# Fitting a nanobody to a STAS/SEC14 domain protein

Our starting design is a nanobody of 121 residues, set against a STAS/SEC14 domain-containing protein from Chondromyces apiculatus. All structures and changes in binding here are computed, not measured.

Target: MYEVESPDLVRVKLQGDLSAEESELSVELYRQVGEQCGRVLVMIDASTVGGIPVEARKTIQAALGVPFRGFVIHGGGFMARVLIKMLLNTLKLFIPSMDMPVEFCATKGEAERWIARRRAALGPLPGASPLTS

Starting nanobody: QVQLVESGGGLVQAGGSLRLSCAASGFISRKDILWWYRQAPGKEREWVAAIFIKAPAAWYADSVKGRFTISRDNAKNTVYLQMNSLKPEDTAVYYCNVYQRTSSGESESYWGQGTQVTVSA

Predicted complex (target, then binder):
């Protein structure tokens, strides 16, 4: 389940096991938000997530090239958060120059405040990379 | 290649409704997102709503949330934008857009011709 908060924030709620298809759709959304405005912030609600199967984990390679500038995760059990952290840290290893902090918060309210601080630190959007004709 | 054709624009009084259509032809996959944009004269183009053409997710810009509803007809590869409670500031040319990656890894952006929506006070 996705919601885009204009212009740069994607809100994702994980429900049940994260399928490879859901991971692929998520990555495509992040890619297109990045093409539109030059950065992507992601807020993940992991409160109802089940497992993260190997097939979903393999989609991380498709996320290369997305201009991520932060992830914040709230909710979720210990194991889900460990797996999410491992996936995002693996992404950071592939693109070590990317300024992509990852933050885990107890509540949605804390995550919202983190996003507000992150946006303030990043400053104005880098300008839309126009969707080419 | 994807071809997009918008229709359904027109003149309407404030508070009225219009329904736009975007018919997509060509290769469409479950990862394809159709974006509705609008551009008023002298202003930058802005997106207003989007939907996965073949998957169950849609979302909206804050300026139109609660007033506009995007939907699709999977059998026809057609996306609809139902615009309710229209305001003069909604006056713009409305475009649909699909952005795809080619087999070579390059990206291609497909735009329709646009359809004019005019909302009179």
């Amino acid at each position: 389940m996705y919601e885009v908060e204009s212009p740069d924030l994607v809100r994702v709620k994980l429900q049940g096991d994260l399928s490879a298809e859901e991971s692929e759709l998520s990555v495509e959304l992040y890619r297109q938000v990045g093409e539109q405005c030059g950065r992507v912030l992601v807020m993940i609600d992991a409160s109802t997530v089940g497992g993260i199967p190997v097939e979903a984990r393999k989609t991380i390679q498709a996320a290369l090239g997305v201009p991520f500038r932060g992830f914040v995760i709230h909710g979720g059990g210990f194991m889900a958060r460990v797996l999410i952290k491992m996936l995002l840290n693996t992404l950071k290893l592939f693109i070590p120059s990317m300024d992509m902090p990852v933050e885990f918060c107890a509540t949605k309210g804390e995550a919202e405040r983190w996003i507000a601080r992150r946006r303030a630190a990043l400053g104005p959007l880098p300008g839309a990379s126009p969707l080419t004709s | 290649q994807v071809q997009l054709v918008e229709s359904g624009g027109g003149l309407v009084q404030a508070g009225g409704s219009l329904r736009l259509s975007c018919a997509a032809s060509g290769f469409i996959s479950r990862k394809d997102i159709l974006w509705w944009y609008r551009q008023a004269p002298g202003k930058e183009r802005e997106w207003v709503a989007a939907i996965f053409i073949k998957a169950p997710a849609a979302w909206y810009a804050d300026s139109v949330k609660g007033r506009f509803t995007i939907s699709r007809d999977n059998a026809k590869n057609t996306v609809y934008l139902q615009m309710n409670s229209l305001k003069p500031e909604d006056t713009a040319v409305y475009y649909c857009n699909v952005y795809q990656r080619t087999s070579s890894g390059e990206s291609e952006s497909y735009w329709g011709q646009g359809t004019q929506v005019t909302v009179s006070a």

Numbering runs sequentially along each chain, without an antibody scheme. The nanobody lies across an acidic helical face and a neighbouring strand. Its Ile33 and Trp35 rest on target Leu29, while its Trp47, Phe52 and Trp59 cover the strand from target Tyr2 to Val4. Its CDR3 reaches target Arg31, Gln32 and Glu35.

Each round mutates the nanobody and compares the result with the reference, the best design so far.

## Round 1

Is the Ser107Gly variant going to bind the target worse?

Prediction: no, about equally. Neither serine nor glycine makes a steady contact from this CDR3 position. Binder Asp62 is no longer near the like-charged target Glu5, without evident benefit. We keep the starting design.

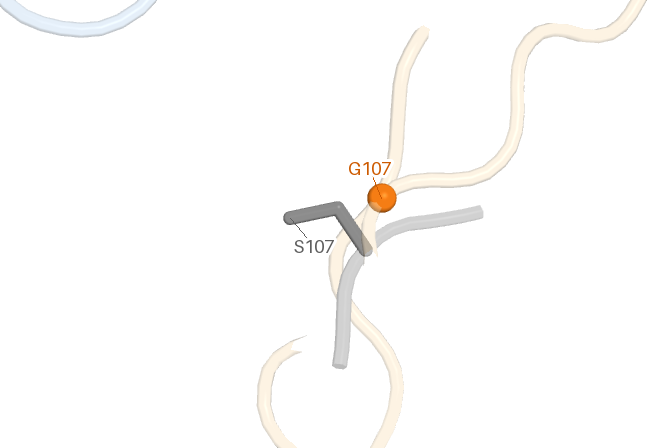
Ser107Gly, with no target residue near enough to draw; close-ups show old side chains in gray, new ones in orange and target residues in blue. Throughout, dashed lines are the polar contacts of just the one model drawn; the text follows the consensus of the predictions, so the two can differ.

## Round 2

Quick check on Lys31Trp: gain, loss, or wash?

Prediction: a large loss. The CDR1 lysine only grazes target Glu24, Leu25, Glu28 and Gln32, and with tryptophan the binder has no reliable placement. The rigid double ring may be too bulky against this helix. The reference stands.

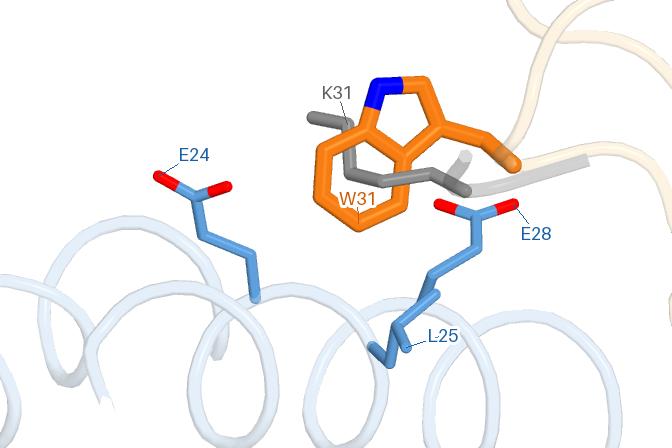
Lys31Trp beside target Glu24, Leu25 and Glu28.

## Round 3

Does Phe52Trp reduce how well the binder holds the target?

Prediction: yes, the hold is greatly reduced. Phenylalanine in CDR2 nestles against target Tyr2 and Leu25, spanning strand and helix. The variant finds no convincing position, suggesting a snug space with no room for a larger ring. Phe52 stays.

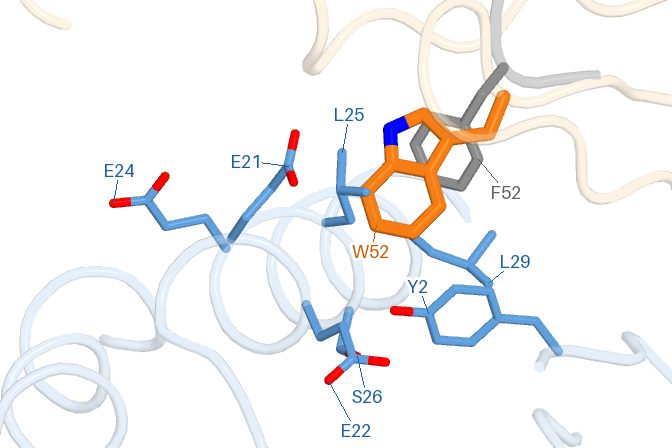
Phe52Trp overlaid on the reference pose, near target Tyr2, Leu25 and Leu29.

## Round 4

Is Ile33Arg/Tyr99Pro/Ser109Asp the better binder?

Prediction: no, far worse, with no dependable pose. Arginine puts a charge where Ile33 covers target Leu29 and Gln32. Proline removes the ring lying on target Gln32 and Glu35, and may disturb the backbone hydrogen bond to Gln32. Ser109 only brushes target Leu131. We cannot separate these effects, and keep none of the mutations.

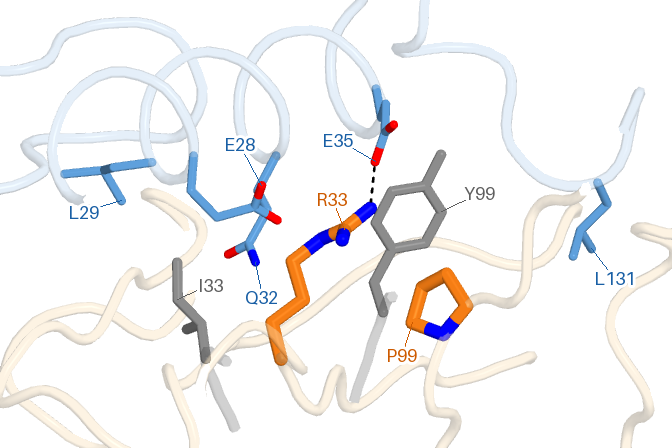
Ile33Arg and Tyr99Pro near target Leu29, Gln32 and Glu35.

## Round 5

Will Ile33Thr/Ala58Thr/Arg101Lys/Ser109Pro bind worse?

Prediction: yes, much worse, and its placement is uncertain. Threonine offers target Leu29 less nonpolar surface than Ile33 does, while lysine lacks the flat end with which Arg101 may stack on target Arg31. Either could matter, as could the changes at the lightly touching Ala58 and Ser109. The reference is unchanged.

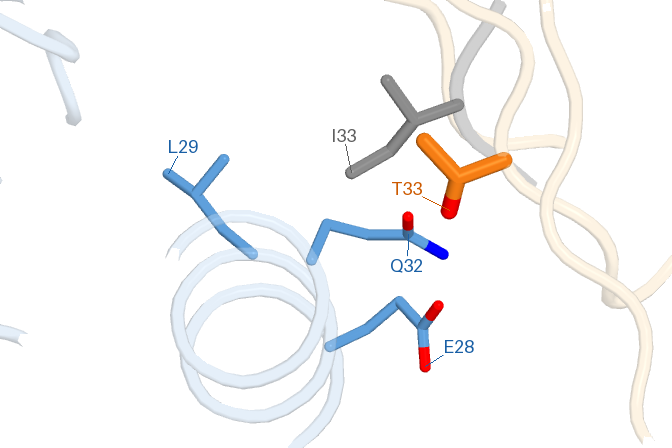
Ile33Thr facing target Glu28, Leu29 and Gln32.

## Round 6

Arg30Gly/Ala57Thr/Ala58Ser/Ser109Asn: gain, loss, or wash?

Prediction: a loss, without a trustworthy pose. Glycine cannot make the salt bridge from Arg30 to target Glu21, and threonine adds bulk where Ala57 meets target Tyr2. The other two positions make only glancing contact. We set all four aside.

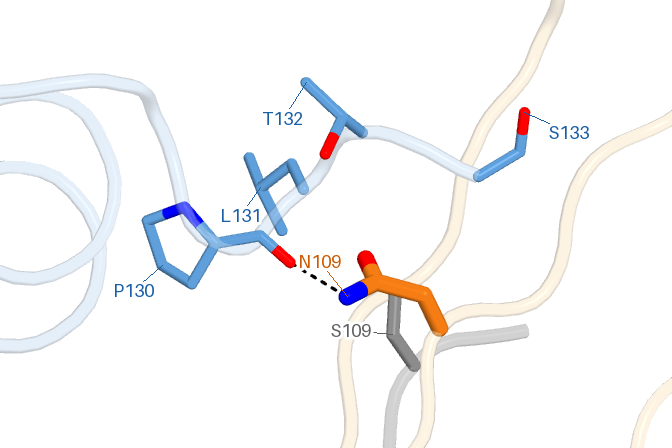
Ser109Asn beside target Pro130, Leu131, Thr132 and Ser133.

## Round 7

Does Arg30His/Asn97Asp/Tyr99Phe/Arg101Leu loosen the hold?

Prediction: yes, severely, and no clear binding position emerges. Position 99 keeps its ring, and leucine removes a like-charge pairing with target Arg31. But losing two arginines and adding an aspartate makes the binder more negative, which plausibly suits this acidic face poorly. Nothing carries forward.

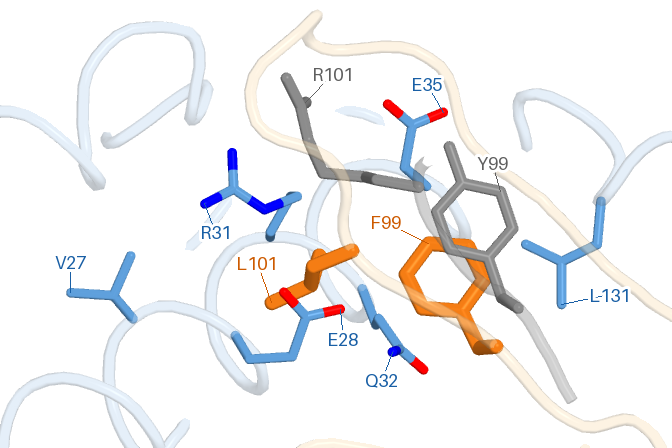
Tyr99Phe and Arg101Leu overlaid on the reference pose, near target Glu28, Arg31, Gln32 and Glu35.

## Round 8

Is Lys31Ile/Tyr99Arg/Glu106Arg/Glu108Tyr the better binder?

Prediction: yes, better. Ile31 settles against target Glu24, Leu25 and Glu28, which lysine only grazed. Arg99 preserves the packing and backbone hydrogen bond of tyrosine and adds a salt bridge to target Glu35. Binder Arg30 trades target Glu21 for Glu24.

Positions 106 and 108 make no steady contact before or after, though shedding their negative charges may help at a distance. The credit belongs to the group, which becomes the reference.

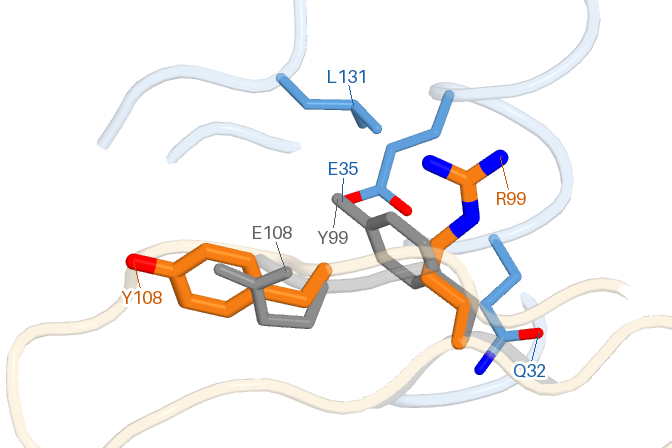
Tyr99Arg and Glu108Tyr, with target Gln32, Glu35 and Leu131.

## Round 9

Is Arg30Gly/Ile31Leu/Arg99Tyr/Arg101Ile going to bind worse?

Prediction: yes, far worse, with no settled pose. In the reference, Arg30, Arg99 and Arg101 form salt bridges with target Glu24, Glu35 and Glu28 respectively. Removing them all is a likely cause, though leucine also reshapes position 31. We retain the round 8 design.

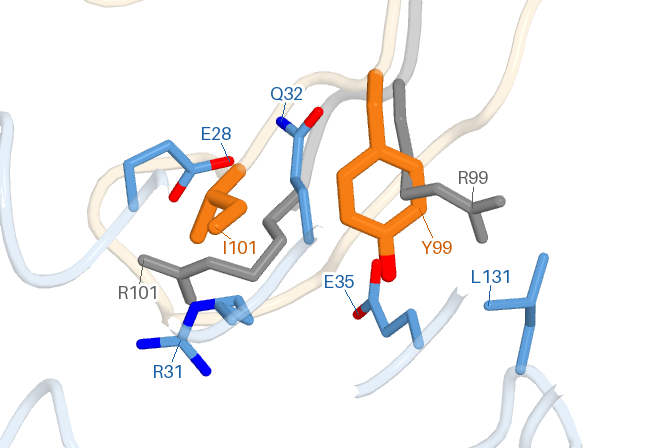
Arg99Tyr and Arg101Ile overlaid on the reference pose, near target Glu28, Arg31 and Glu35.

## Round 10

What about Ala55Gly/Arg101Ser/Ser104Asn/Arg106Asn: gain, loss, or wash?

Prediction: a heavy loss, and the binder cannot be placed with confidence. Serine is probably too short to replace Arg101 against target Glu28 and Arg31. Ala55 only skims target Leu25, and positions 104 and 106 have no steady partner, so Arg101Ser is the leading suspect, though unproven. The reference holds.

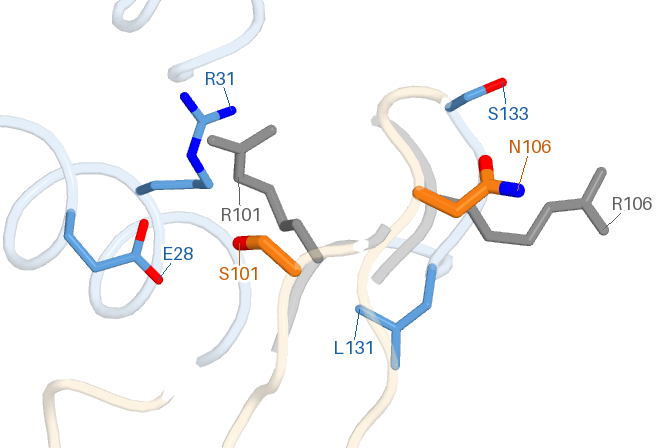
Arg101Ser and Arg106Asn overlaid on the reference pose, with target Glu28, Arg31 and Leu131.

## Round 11

Does Ile33Val/Arg99Lys/Arg101Glu/Ser109Asp weaken the hold?

Prediction: yes, greatly, leaving the pose in doubt. Glutamate at 101 might attract target Arg31, but could also repel target Glu28. Valine trims the side chain covering target Glu28, Leu29 and Gln32, lysine alters the partner of target Glu35, and aspartate adds more negative charge. None is adopted.

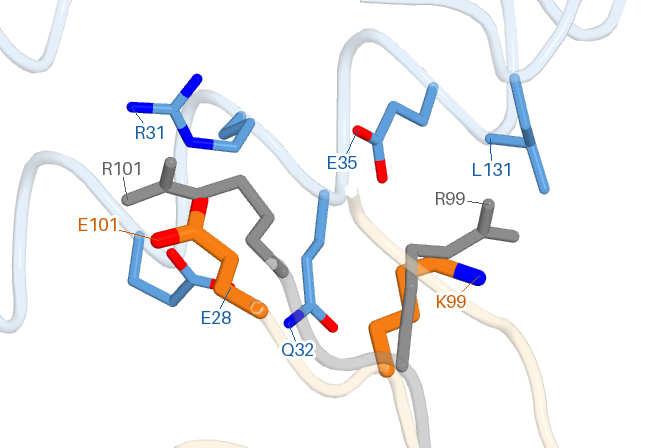
Arg99Lys and Arg101Glu overlaid on the reference pose, near target Glu28, Arg31 and Glu35.

## Round 12

Is the Ile53Met variant the better binder?

Prediction: yes, better. Neither side chain touches the target steadily, so the contacts do not explain the gain. An effect on the shape of CDR2 is only a guess. Met53 joins the reference.

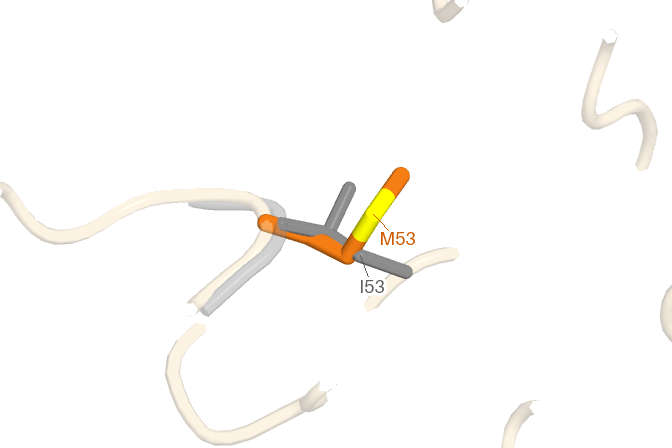
Ile53Met, with no target residue close enough to show.

## Round 13

Will Ile31Thr/Phe52Tyr/Arg101Tyr/Ser109Glu bind worse?

Prediction: yes, much worse. Thr31 keeps the partners of isoleucine. Tyr52 hydrogen-bonds to the backbone of target Leu25 but loses target Tyr2. Tyr101 lies on target Glu28, Arg31 and Glu35, and Glu109 merely brushes the target's tail.

Binder Arg99 also regains a backbone hydrogen bond to target Gln32 that this reference lacks. New contacts evidently need not mean a gain; the more negative charge or the lost Tyr2 packing may outweigh them. We keep the reference.

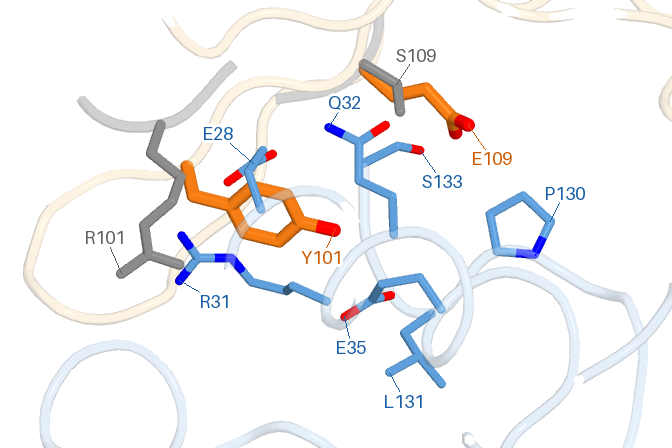
Arg101Tyr and Ser109Glu near target Glu28, Arg31, Glu35, Pro130 and Ser133.

## Round 14

Trp59Tyr/Arg99Lys/Tyr108Lys: gain, loss, or wash?

Prediction: a loss. Tyr59 keeps target Val4 and Leu29 and adds Tyr2 and Glu3, but binder Phe52 comes off target Tyr2 and binder Ala55 off target Leu25. Lys99 packs against and hydrogen-bonds to target Gln32, without the salt bridge to Glu35. Lys108 hardly reaches the target. The lost contacts may explain the result, and the reference stays.

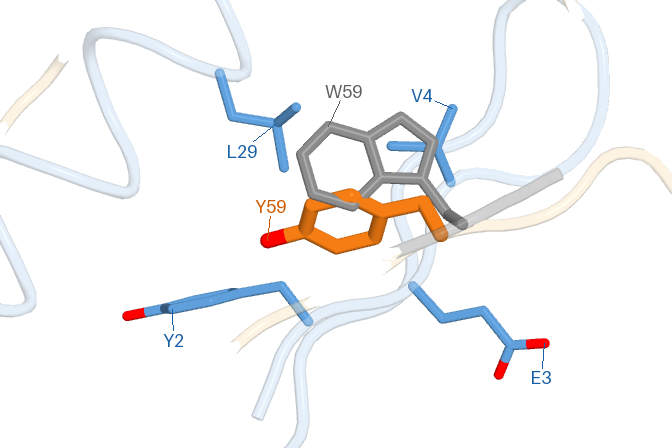
Trp59Tyr against target Tyr2, Glu3, Val4 and Leu29.

## Round 15

Does Asp32Ala/Ala57Gly/Ser107Gly reduce the hold?

Prediction: no, the hold becomes firmer. None of the new residues makes a steady contact, and faint touches from Ala57 to target Tyr2 and Ser107 to target Glu35 disappear. Elsewhere, binder Arg99 recovers its backbone hydrogen bond to target Gln32, and binder Arg101 packs against target Glu28. Binder Asp62 leaves the like-charged target Glu5, while binder Lys65 loses its salt bridge to target Glu3.

Less negative charge and smaller side chains may let the loops settle, although Ser107Gly alone was neutral in the starting design. All three enter the reference.

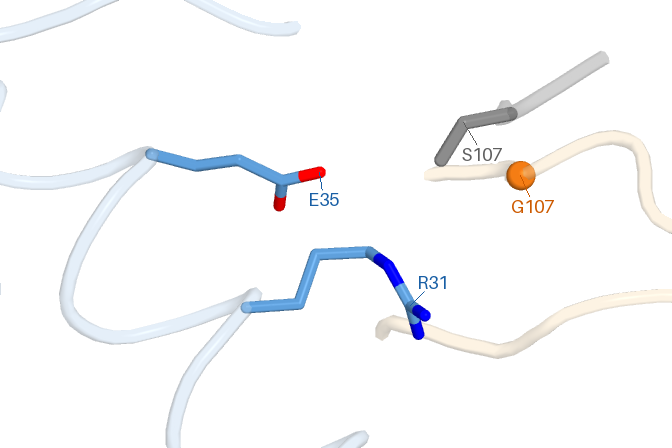
Ser107Gly near target Arg31 and Glu35.

## Round 16

Is Arg30Tyr/Ile31Lys/Gly107Thr/Ser109Asn the better binder?

Prediction: no, far worse. Tyr30 reduces the salt bridge with target Glu24 to a hydrogen bond, and Asn109 only grazes target Leu131, where serine packs. Lys31 keeps the partners of isoleucine, and Thr107 has none. Binder Ile33 and Arg101 lose their packing on target Glu28, and binder Trp35 loses target Leu29, suggesting a looser fit along the helix. The reference stands.

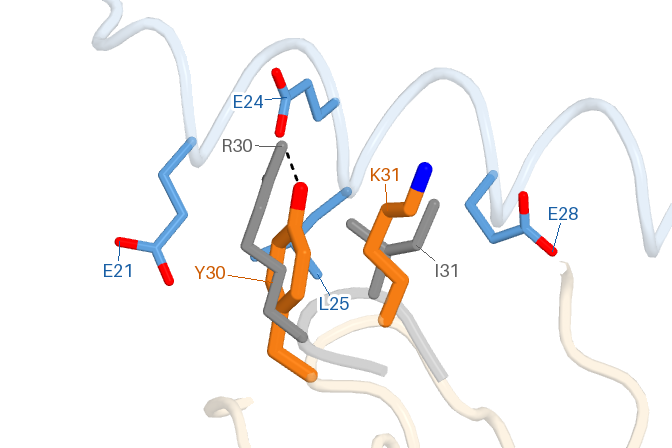
Ile31Lys and Arg30Tyr facing target Glu21, Glu24, Leu25 and Glu28.

## What this target wants

The best design comes from round 15 and carries Lys31Ile/Asp32Ala/Ile53Met/Ala57Gly/Tyr99Arg/Glu106Arg/Ser107Gly/Glu108Tyr. It is predicted to bind far better than the start, with a confidently modelled interface.

Final nanobody: QVQLVESGGGLVQAGGSLRLSCAASGFISRIAILWWYRQAPGKEREWVAAIFMKAPGAWYADSVKGRFTISRDNAKNTVYLQMNSLKPEDTAVYYCNVRQRTSSGRGYSYWGQGTQVTVSA

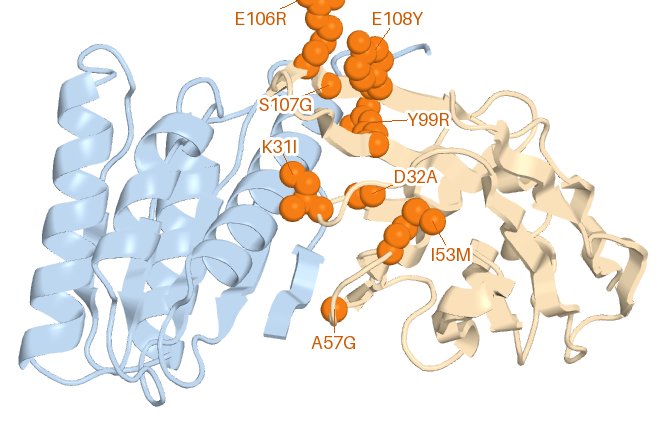
The final complex, with the target pale blue, the binder pale orange and side chains that differ from the start as orange spheres.

The predictions favor a nonpolar centre on the binder: Ile31, Ile33, Trp35, Phe52 and Trp59 covering target Leu25, Leu29, Tyr2 and Val4. Binder Trp47 adds packing on target Val4, and Trp35 and Tyr37 hydrogen-bond to target Gln32 and Gln36 respectively, though these three residues were never varied.

Around that centre they favor arginines: Arg30 for target Glu24, Arg99 for target Glu35, and Arg101 against target Glu28 and Arg31, despite the like charge. Every variant replacing Arg30, Ile33, Arg101 or Ser109 fares worse, but always with other mutations present, so the case for each is indirect.

The clearest things to avoid are tryptophan at binder positions 31 and 52, each a large predicted loss on its own. More tentatively, the predictions favor keeping the small serine at 109 and adding no negative charge opposite this acidic face.